# Reading a nanobody interface through its mutations

The target is nucleoside 2-deoxyribosyltransferase from Desulfovibrio, or possibly one domain of it. The site is a largely helical surface where hydrophobic side chains lie among charged ones, bordered by loops.

Target sequence: MKIYIAASYKHLHAVRLFQQSLEGDLPGVEILDWTKLATPPADLTPAQRREWMDTDLSGEVFRFCEEACGRADLVVYFGQSGQDAGVEIGLARAAGVPVLGVLGPLEAPGLMLHGSVSLWVRDILEAWACIATLVCCIWREDPRPDFCASCVGEKICNMAPAAPGLEI

Starting nanobody sequence: QVQLQESGGGLVQPGGSLRLSCTASESILGIIEMGWYRQISGKERELVARIIIHGGATDYSDSVKGRFTITRDNTKNTVYLQMNSLKRGDTAVYYCNAYRPYNKEFEDIWGQGTQVTVSS

Folding the sequences together gives this model.
């Protein structure tokens, strides 16, 4: 299961901890990890930051994130984030990739963000539990998986193209 | 390590009721599924009832459908098995199970078991 976290850089530490927890405990999880990629140097002027955006290095970062939104099995949105996360959610939606949204404490999503998210959860722990349930239902080869008719599975599976191991 | 503590077993007459409880030592939000299995003397351990912690979907063996009900209380880290209309054939050791991801595997965690005896 390929997972991409759409979040602003202000969530960096939370994103890293969440990704480490998913990879550490869940079998068959691959993180498409933007947190390991280059960032613009600190203390750039607006002009210098725009100049960095035209470099080959920043172009490589953009192509990674753009491609990851389309090739992920699940995109996770960490709220509240900025306009770049909104672009990433739009790319995932257009590619038919389901989006799991973690609602920010005071976040009020606009119409486009709200409608692009397949399922909203209230916090990161609920997001982790949701992902763990999906991995169990899709990637587990145990004879128990015929009960994967949970509310989570229905909402996410109905949004994505049918996953080979997940029938409703 | 997550530990499971069962309670509520005992002796009951046919047609009677019991309620089993299973409390986890940690939050059950990291657990995929909890359930009850039973071992009838001389047989293999069999599923009785299970519940997916996220979303609350339930599944029952055919032998207990309509008589047993599994529920959960996430705030108490506890699952319950309400057993009604008990039959002599329900006599068994009942085990609580939790199924969770740990260290890139899915593992089963078992309670010690509680005896349920249906006898006049």
């Amino acid at each position: 299961m390929k997972i991409y976290i759409a979040a602003s850089y202000k969530h960096l530490h939370a994103v890293r901890l969440f990704q480490q927890s998913l990879e550490g405990d869940l079998p068959g999880v691959e993180i498409l990890d933007w947190t390991k990629l280059a960032t613009p140097p600190a203390d750039l002027t607006p002009a210098q930051r725009r100049e960095w955006m035209d470099t080959d290095l920043s172009g490589e970062v953009f192509r990674f994130c753009e491609e990851a939104c389309g090739r992920a099995d699940l995109v996770v949105y960490f709220g509240q984030s900025g306009q770049d996360a909104g672009v990433e959610i739009g790319l995932a939606r257009a590619a038919g990739v389901p989006v799991l949204g973690v609602l920010g404490p005071l976040e009020a999503p606009g119409l486009m963000l709200h409608g692009s998210v397949s399922l909203w959860v209230r916090d990161i722990l609920e997001a982790w539990a949701c992902i763990a349930t999906l991995v169990c239902c899709i990637w587990r080869e145990d004879p128990r998986p015929d009960f994967c008719a949970s509310c989570v599975g229905e909402k996410i599976c109905n949004m994505a193209p049918a996953a080979p191991g997940l029938e409703i | 390590q997550v530990q499971l503590q069962e309670s509520g077993g005992g002796l009951v007459q046919p047609g009677g009721s019991l309620r089993l409880s299973c409390t986890a030592s940690e939050s059950i939000l990291g657990i995929i599924e909890m359930g009850w299995y039973r071992q009838i003397s001389g047989k293999e351990r069999e599923l009785v009832a299970r519940i997916i912690i996220h979303g609350g979907a339930t599944d029952y063996s055919d032998s207990v459908k309509g008589r047993f009900t599994i529920t959960r209380d996430n705030t108490k880290n506890t699952v319950y098995l309400q057993m009604n209309s008990l039959k002599r054939g329900d006599t068994a050791v009942y085990y609580c199970n939790a199924y969770r991801p740990y260290n890139k595997e899915f593992e089963d965690i078992w309670g010690q078991g509680t005896q349920v005896t249906v006898s006049s």

Residues are numbered sequentially along each chain, without an antibody numbering scheme. All structures and outcomes here come from computer prediction, and none is measured. Each candidate is made from, and compared with, the best design so far, called the incumbent.

1. What does L29W do in the nanobody's CDR1 loop? Leu29 rests against the target's Leu125. The mutation is predicted to be tolerated, with no gain, so the incumbent stays. Trp29 lies against the target's Glu126 instead, and the binder's His54 loses touch with the target's Val152. The larger ring seems only to trade contacts.

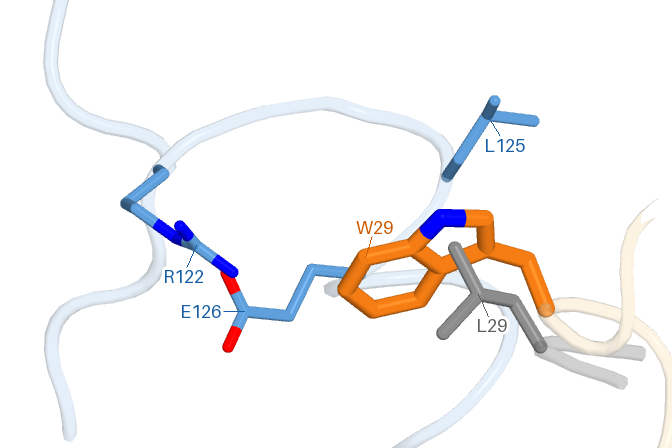
L29W beside the target's Leu125 and Glu126, with the old side chain gray, the new one orange and target residues blue. Each close-up shows one of several predicted models, with close polar atoms joined by dashes; some don't hold up in repeat predictions, and the text doesn't count them.

2. How does F106Y fare in CDR3? The binder's Phe106 sits among the target's Pro27, Val135, Cys136 and Arg140. This candidate ranks level with the incumbent and is not kept. Tyr106 retains those neighbors and hydrogen bonds to the target backbone at Ala132 and Cys136, while the His54 contact with Val152 again disappears. Burying a hydroxyl means stripping away its water, which may offset the new bonds.

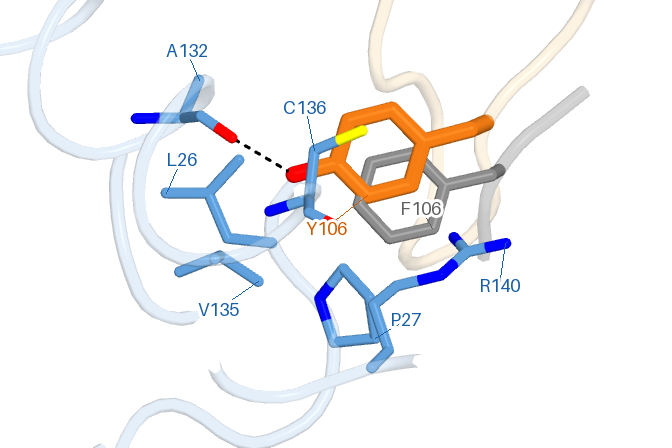
F106Y with the target's Pro27, Ala132, Val135, Cys136 and Arg140.

3. What about F106G, which removes the ring from that same pocket? The modelled interaction gets far weaker, and the nanobody can no longer be placed reliably. Glycine probably leaves the hydrophobic space unfilled and may also loosen the loop.

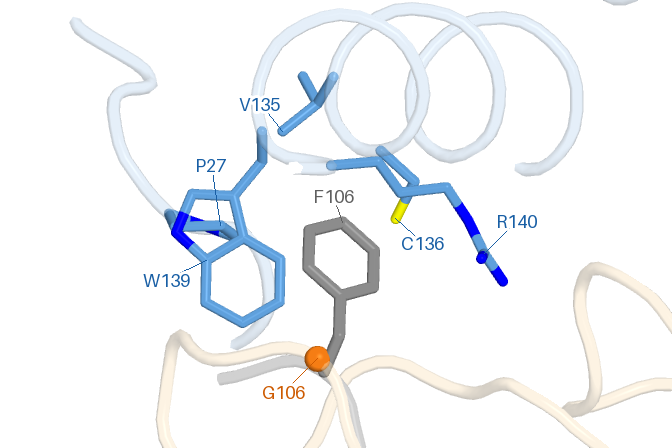
F106G near the target's Pro27, Val135, Cys136 and Arg140.

4. What happens with I32Y in CDR1? The binder's Ile32 meets Ala132 and Cys136 on a target helix. The candidate ranks lower, and its binding geometry is uncertain. A plausible reason is that the space against the helix is too tight for an aromatic ring.

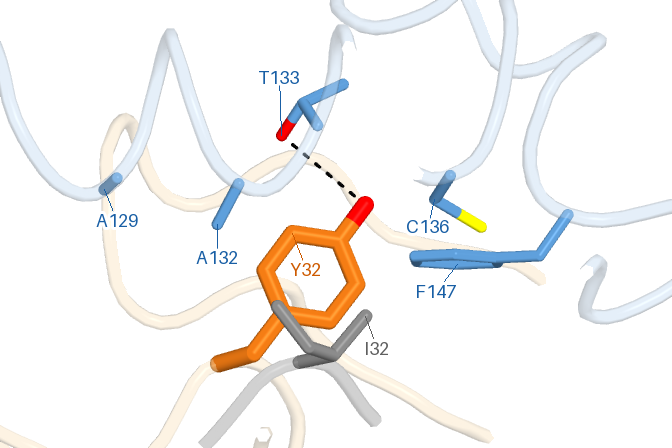
I32Y near the target's Ala132, Thr133, Cys136 and Phe147.

5. How does the pair I52T+Y102T compare? Ile52 in CDR2 leans on the target's Phe147, while Tyr102 in CDR3 only grazes the target's Asp25. The modelled interaction is essentially unchanged, and the incumbent stands. Each threonine keeps its predecessor's contact. The binder's Ile32 now reaches Phe147, but its Arg50 leaves that ring, His54 leaves Val152, and Asn103 loses its backbone hydrogen bond to Asp25. Neither original side chain looks essential, though the pair could hide opposing effects.

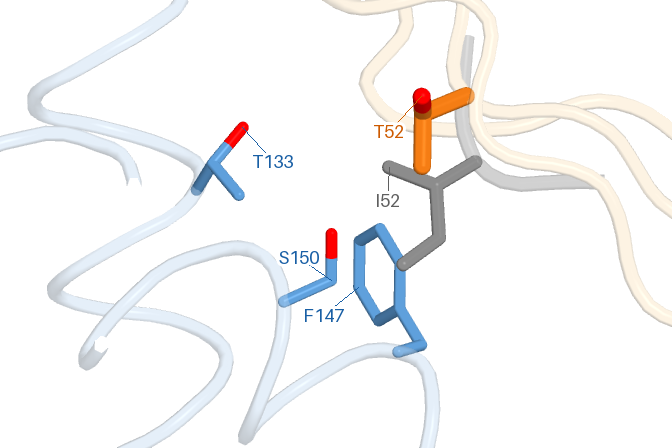
I52T with the target's Thr133, Phe147 and Ser150.

6. What does F106N do? It puts an amide where the binder's ring meets the target's Pro27, Val135, Cys136 and Arg140. The mutation is predicted to be very damaging, and no dependable arrangement emerges. Asparagine is probably too small and polar for these mostly nonpolar surroundings.

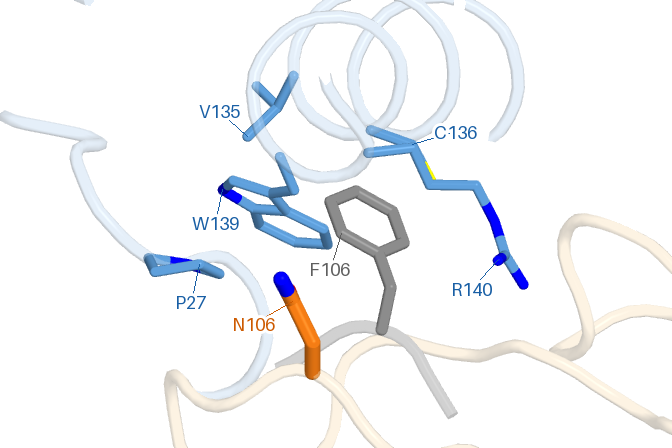
F106N near the target's Pro27, Val135, Cys136 and Arg140.

7. What comes of L29A+P101N? The binder's Leu29 touches the target's Leu125, and Pro101 in CDR3 nestles against the target's Leu26 and Trp128. The pair ranks far lower, with no trustworthy placement. Both mutations give up hydrophobic surface, and losing proline may also relax CDR3, but this candidate cannot separate their effects.

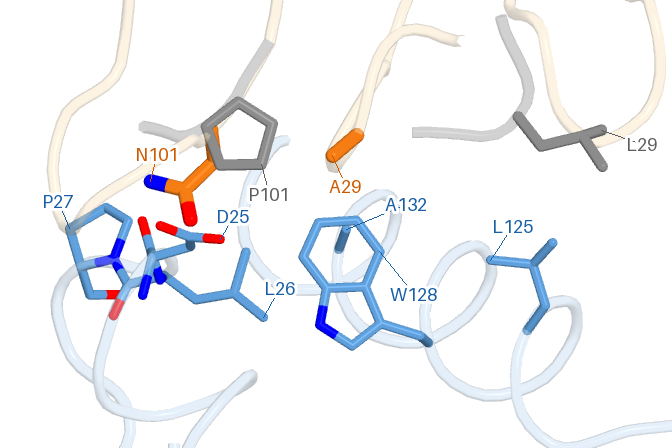
L29A+P101N laid onto the incumbent's pose, near the target's Leu26, Leu125 and Trp128.

8. How does N103R play out? Asn103 in CDR3 hydrogen bonds through its backbone to the target's Asp25. The change is predicted to be neutral and is not carried forward. Arg103 keeps that bond but gains no salt bridge, and the binder's Arg50 slips off Phe147. A backbone contact is probably fairly indifferent to the side chain.

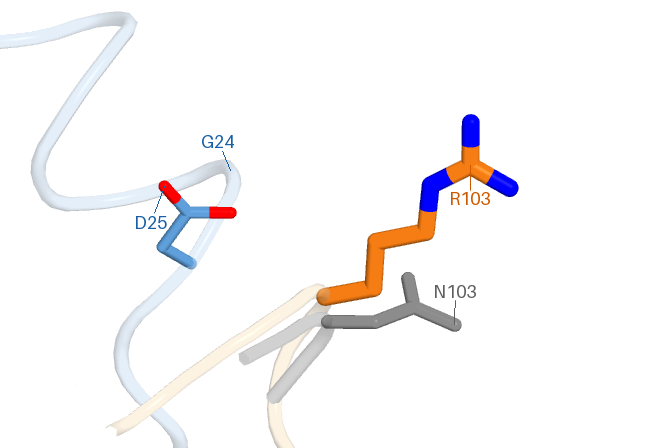
N103R beside the target's Gly24 and Asp25.

9. What is the effect of F106S, which swaps the ring beside the target's Val135 and Cys136 for a short hydroxyl side chain? The modelled interaction weakens sharply, leaving the nanobody's position in doubt. Tyrosine's hydroxyl is tolerated here, so the likely trouble is the missing ring.

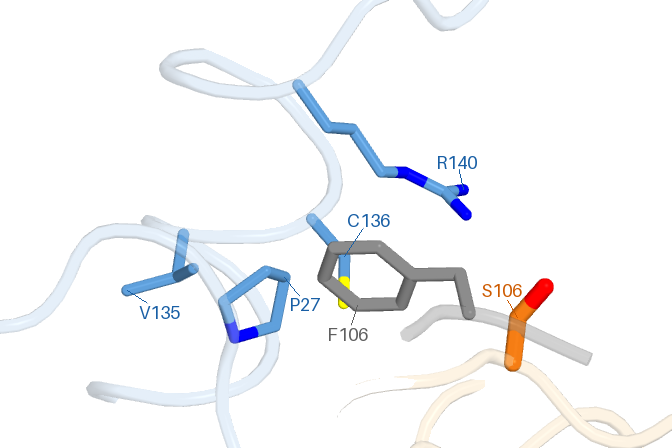
F106S near the target's Pro27, Val135, Cys136 and Arg140.

10. How does P101K fare? It replaces the binder's proline against the target's Leu26 and Trp128. The candidate ranks far below the incumbent and has no convincing bound geometry. A flexible, charged lysine probably supplies neither proline's compact nonpolar surface nor its backbone restraint.

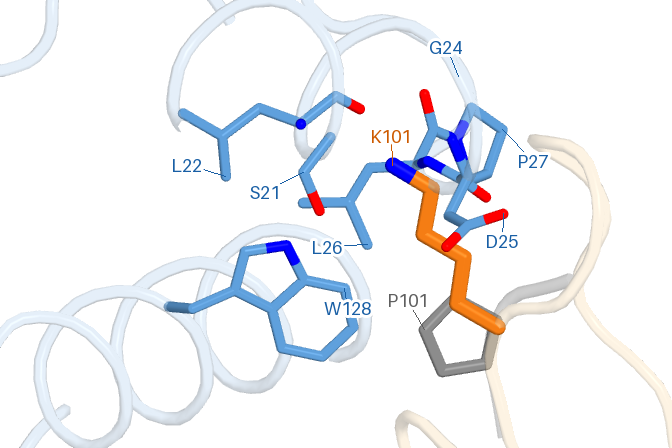
P101K laid onto the incumbent's pose, near the target's Asp25, Leu26 and Trp128.

11. And F106L, which offers an aliphatic side chain to the target's Pro27, Val135, Cys136 and Arg140 in place of the ring? It is predicted to be damaging, though less so than glycine, asparagine or serine. The placement is again unreliable. Hydrophobicity seems to recover part of what phenylalanine provides, with the rest requiring a large, flat ring.

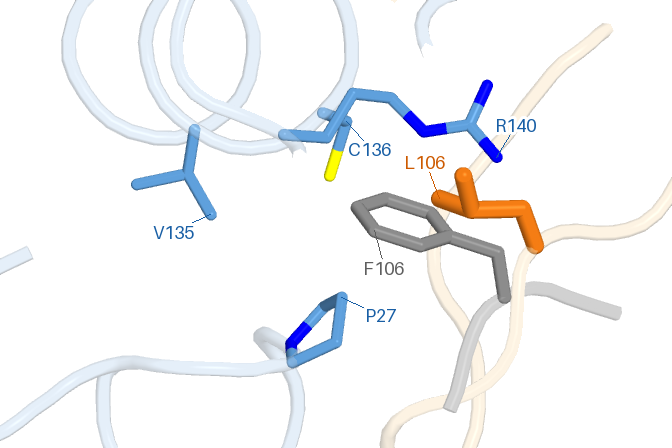
F106L near the target's Pro27, Val135, Cys136 and Arg140.

12. What follows from P101R, at the binder's contact with the target's Leu26 and Trp128? The modelled interaction gets much weaker, and the prediction settles on no reliable complex. As with lysine, a long, charged side chain appears poorly suited to this hydrophobic spot, even with the target's Asp25 nearby.

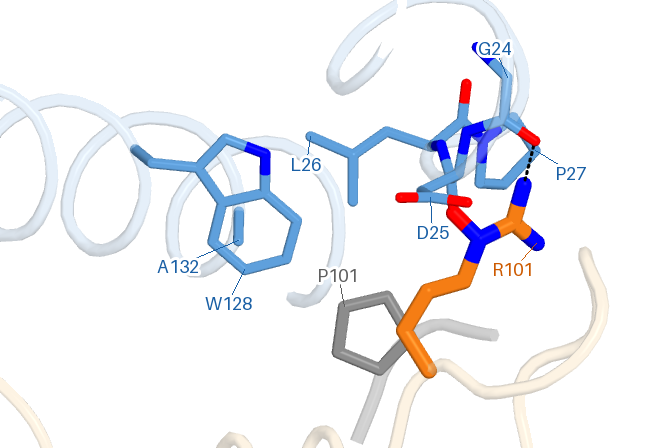
P101R near the target's Asp25, Leu26 and Trp128.

13. What does I32V+K104G do? The binder's Ile32 touches the target's Ala132 and Cys136, while Lys104 in CDR3 forms backbone-to-backbone hydrogen bonds with the target's Gly24 and Asp25. The pair ranks higher and becomes the incumbent. Val32 keeps isoleucine's partners and adds Thr133, and Gly104 preserves the backbone bonds. Valine may sit more snugly on the helix, consistent with tyrosine's poorer showing, or glycine may ease the CDR3 turn. Neither is tried alone, so the credit stays shared.

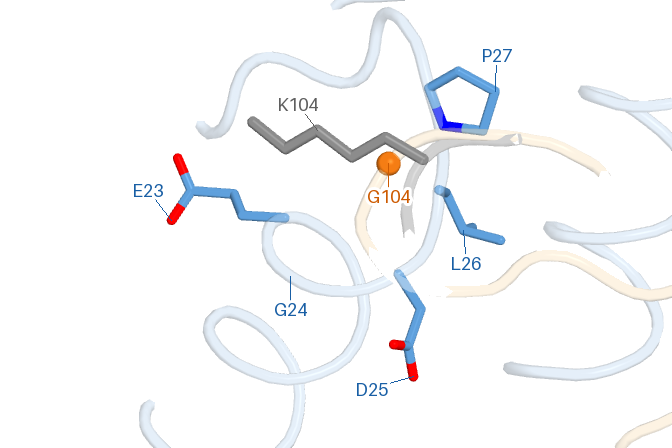
K104G beside the target's Gly24, Asp25 and Leu26.

14. How does H54V compare in CDR2? In the current incumbent, His54 lies against the target's Ala129 and Cys130. The modelled interaction gets stronger, and the mutation is carried forward. Val54 holds those contacts and also reaches the target's Val152, while the binder's Leu29 picks up Ala129. A compact hydrophobic side chain probably matches this nonpolar patch better than a polar imidazole.

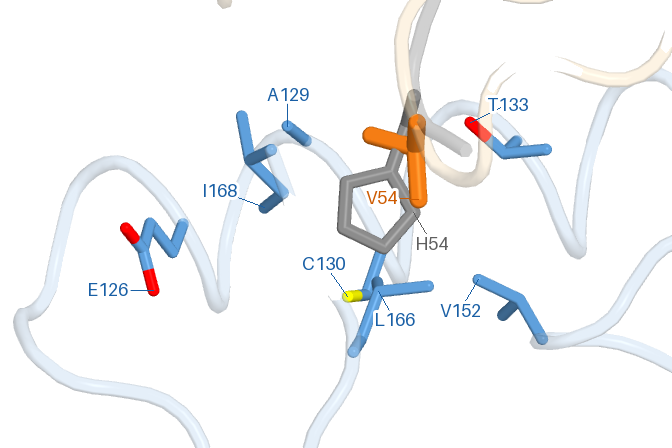
H54V with the target's Ala129, Cys130 and Val152.

15. What happens with G30L in CDR1? The binder's Gly30 makes only glancing contact with the target's Trp128. The mutation is predicted to be advantageous and joins the incumbent. Leu30 settles against the tryptophan, probably covering hydrophobic surface that glycine leaves open.

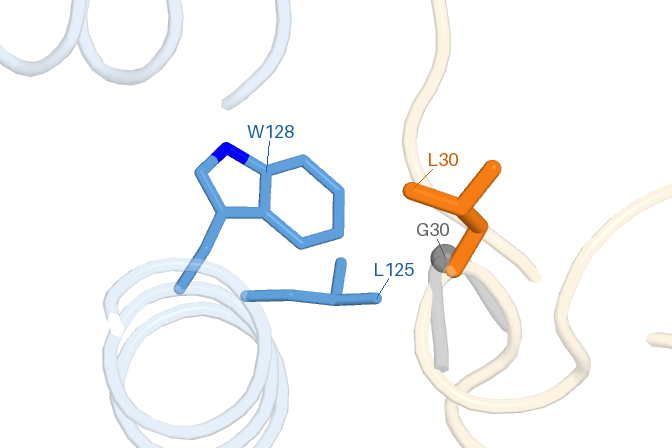
G30L beside the target's Leu125 and Trp128.

16. What does T58S do in CDR2? The binder's Thr58 just brushes the target's Phe147. The candidate ranks about the same, so threonine stays. Ser58 makes no consistent contact with the target, which suggests that the lost methyl group contributes little.

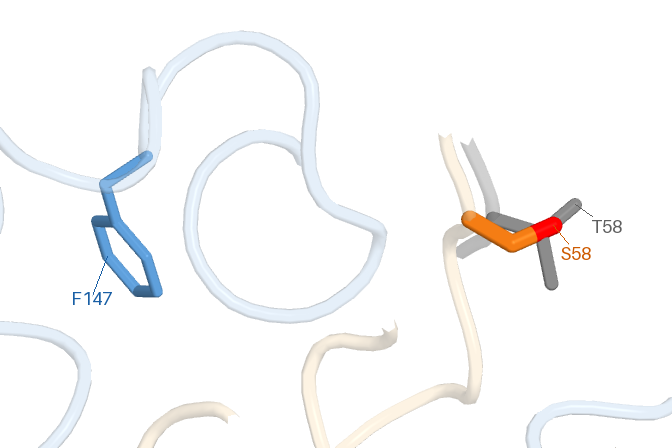
T58S near the target's Phe147.

The best design overall carries G30L+I32V+H54V+K104G and ranks far higher than the start, with a confidently predicted interface.

Final nanobody sequence: QVQLQESGGGLVQPGGSLRLSCTASESILLIVEMGWYRQISGKERELVARIIIVGGATDYSDSVKGRFTITRDNTKNTVYLQMNSLKRGDTAVYYCNAYRPYNGEFEDIWGQGTQVTVSS

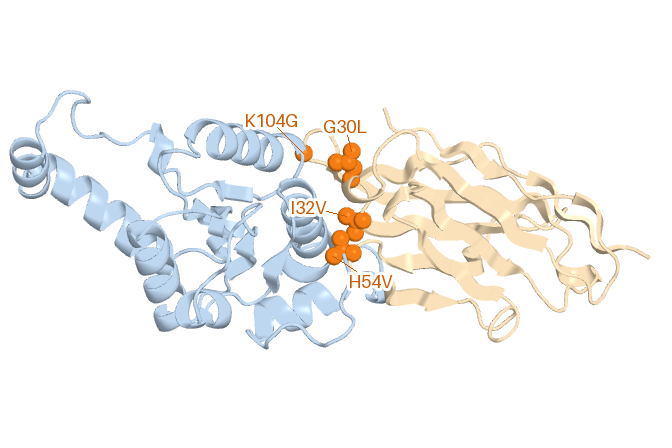
The whole final complex, with the target pale blue, the nanobody pale orange and side chains that differ from the start as orange spheres.

What does this target want from a binder? The predictions favor an aromatic ring at binder position 106, phenylalanine or tyrosine, set among the target's Pro27, Val135, Cys136 and Arg140. They also favor keeping Pro101 against the target's Leu26 and Trp128. Around these anchors, the preferred side chains are modest and hydrophobic: leucine at 30 on Trp128, valine at 54 near Ala129 and Val152, and valine at 32 along the helix, the last supported only together with Gly104. Binder positions 103 and 104 bond through their backbones and appear more flexible in their choice of side chain, while 29, 52, 58 and 102 also accept some change.

Polar contacts complete the modelled interface. The target's Arg144 forms salt bridges with the binder's Glu33 and Asp108 and hydrogen bonds with its Tyr37 and Asn97, while the binder's Tyr99 bonds to Arg140. The binder's Gly55, Arg72 and Asn74 hydrogen bond to the backbone at the target's tail, Glu167 and Ile168. None of these binder positions is mutated here, so their importance is untested. The predictions argue against small, polar or aliphatic replacements for the ring at 106, long positive side chains at 101, and a bulky aromatic at 32.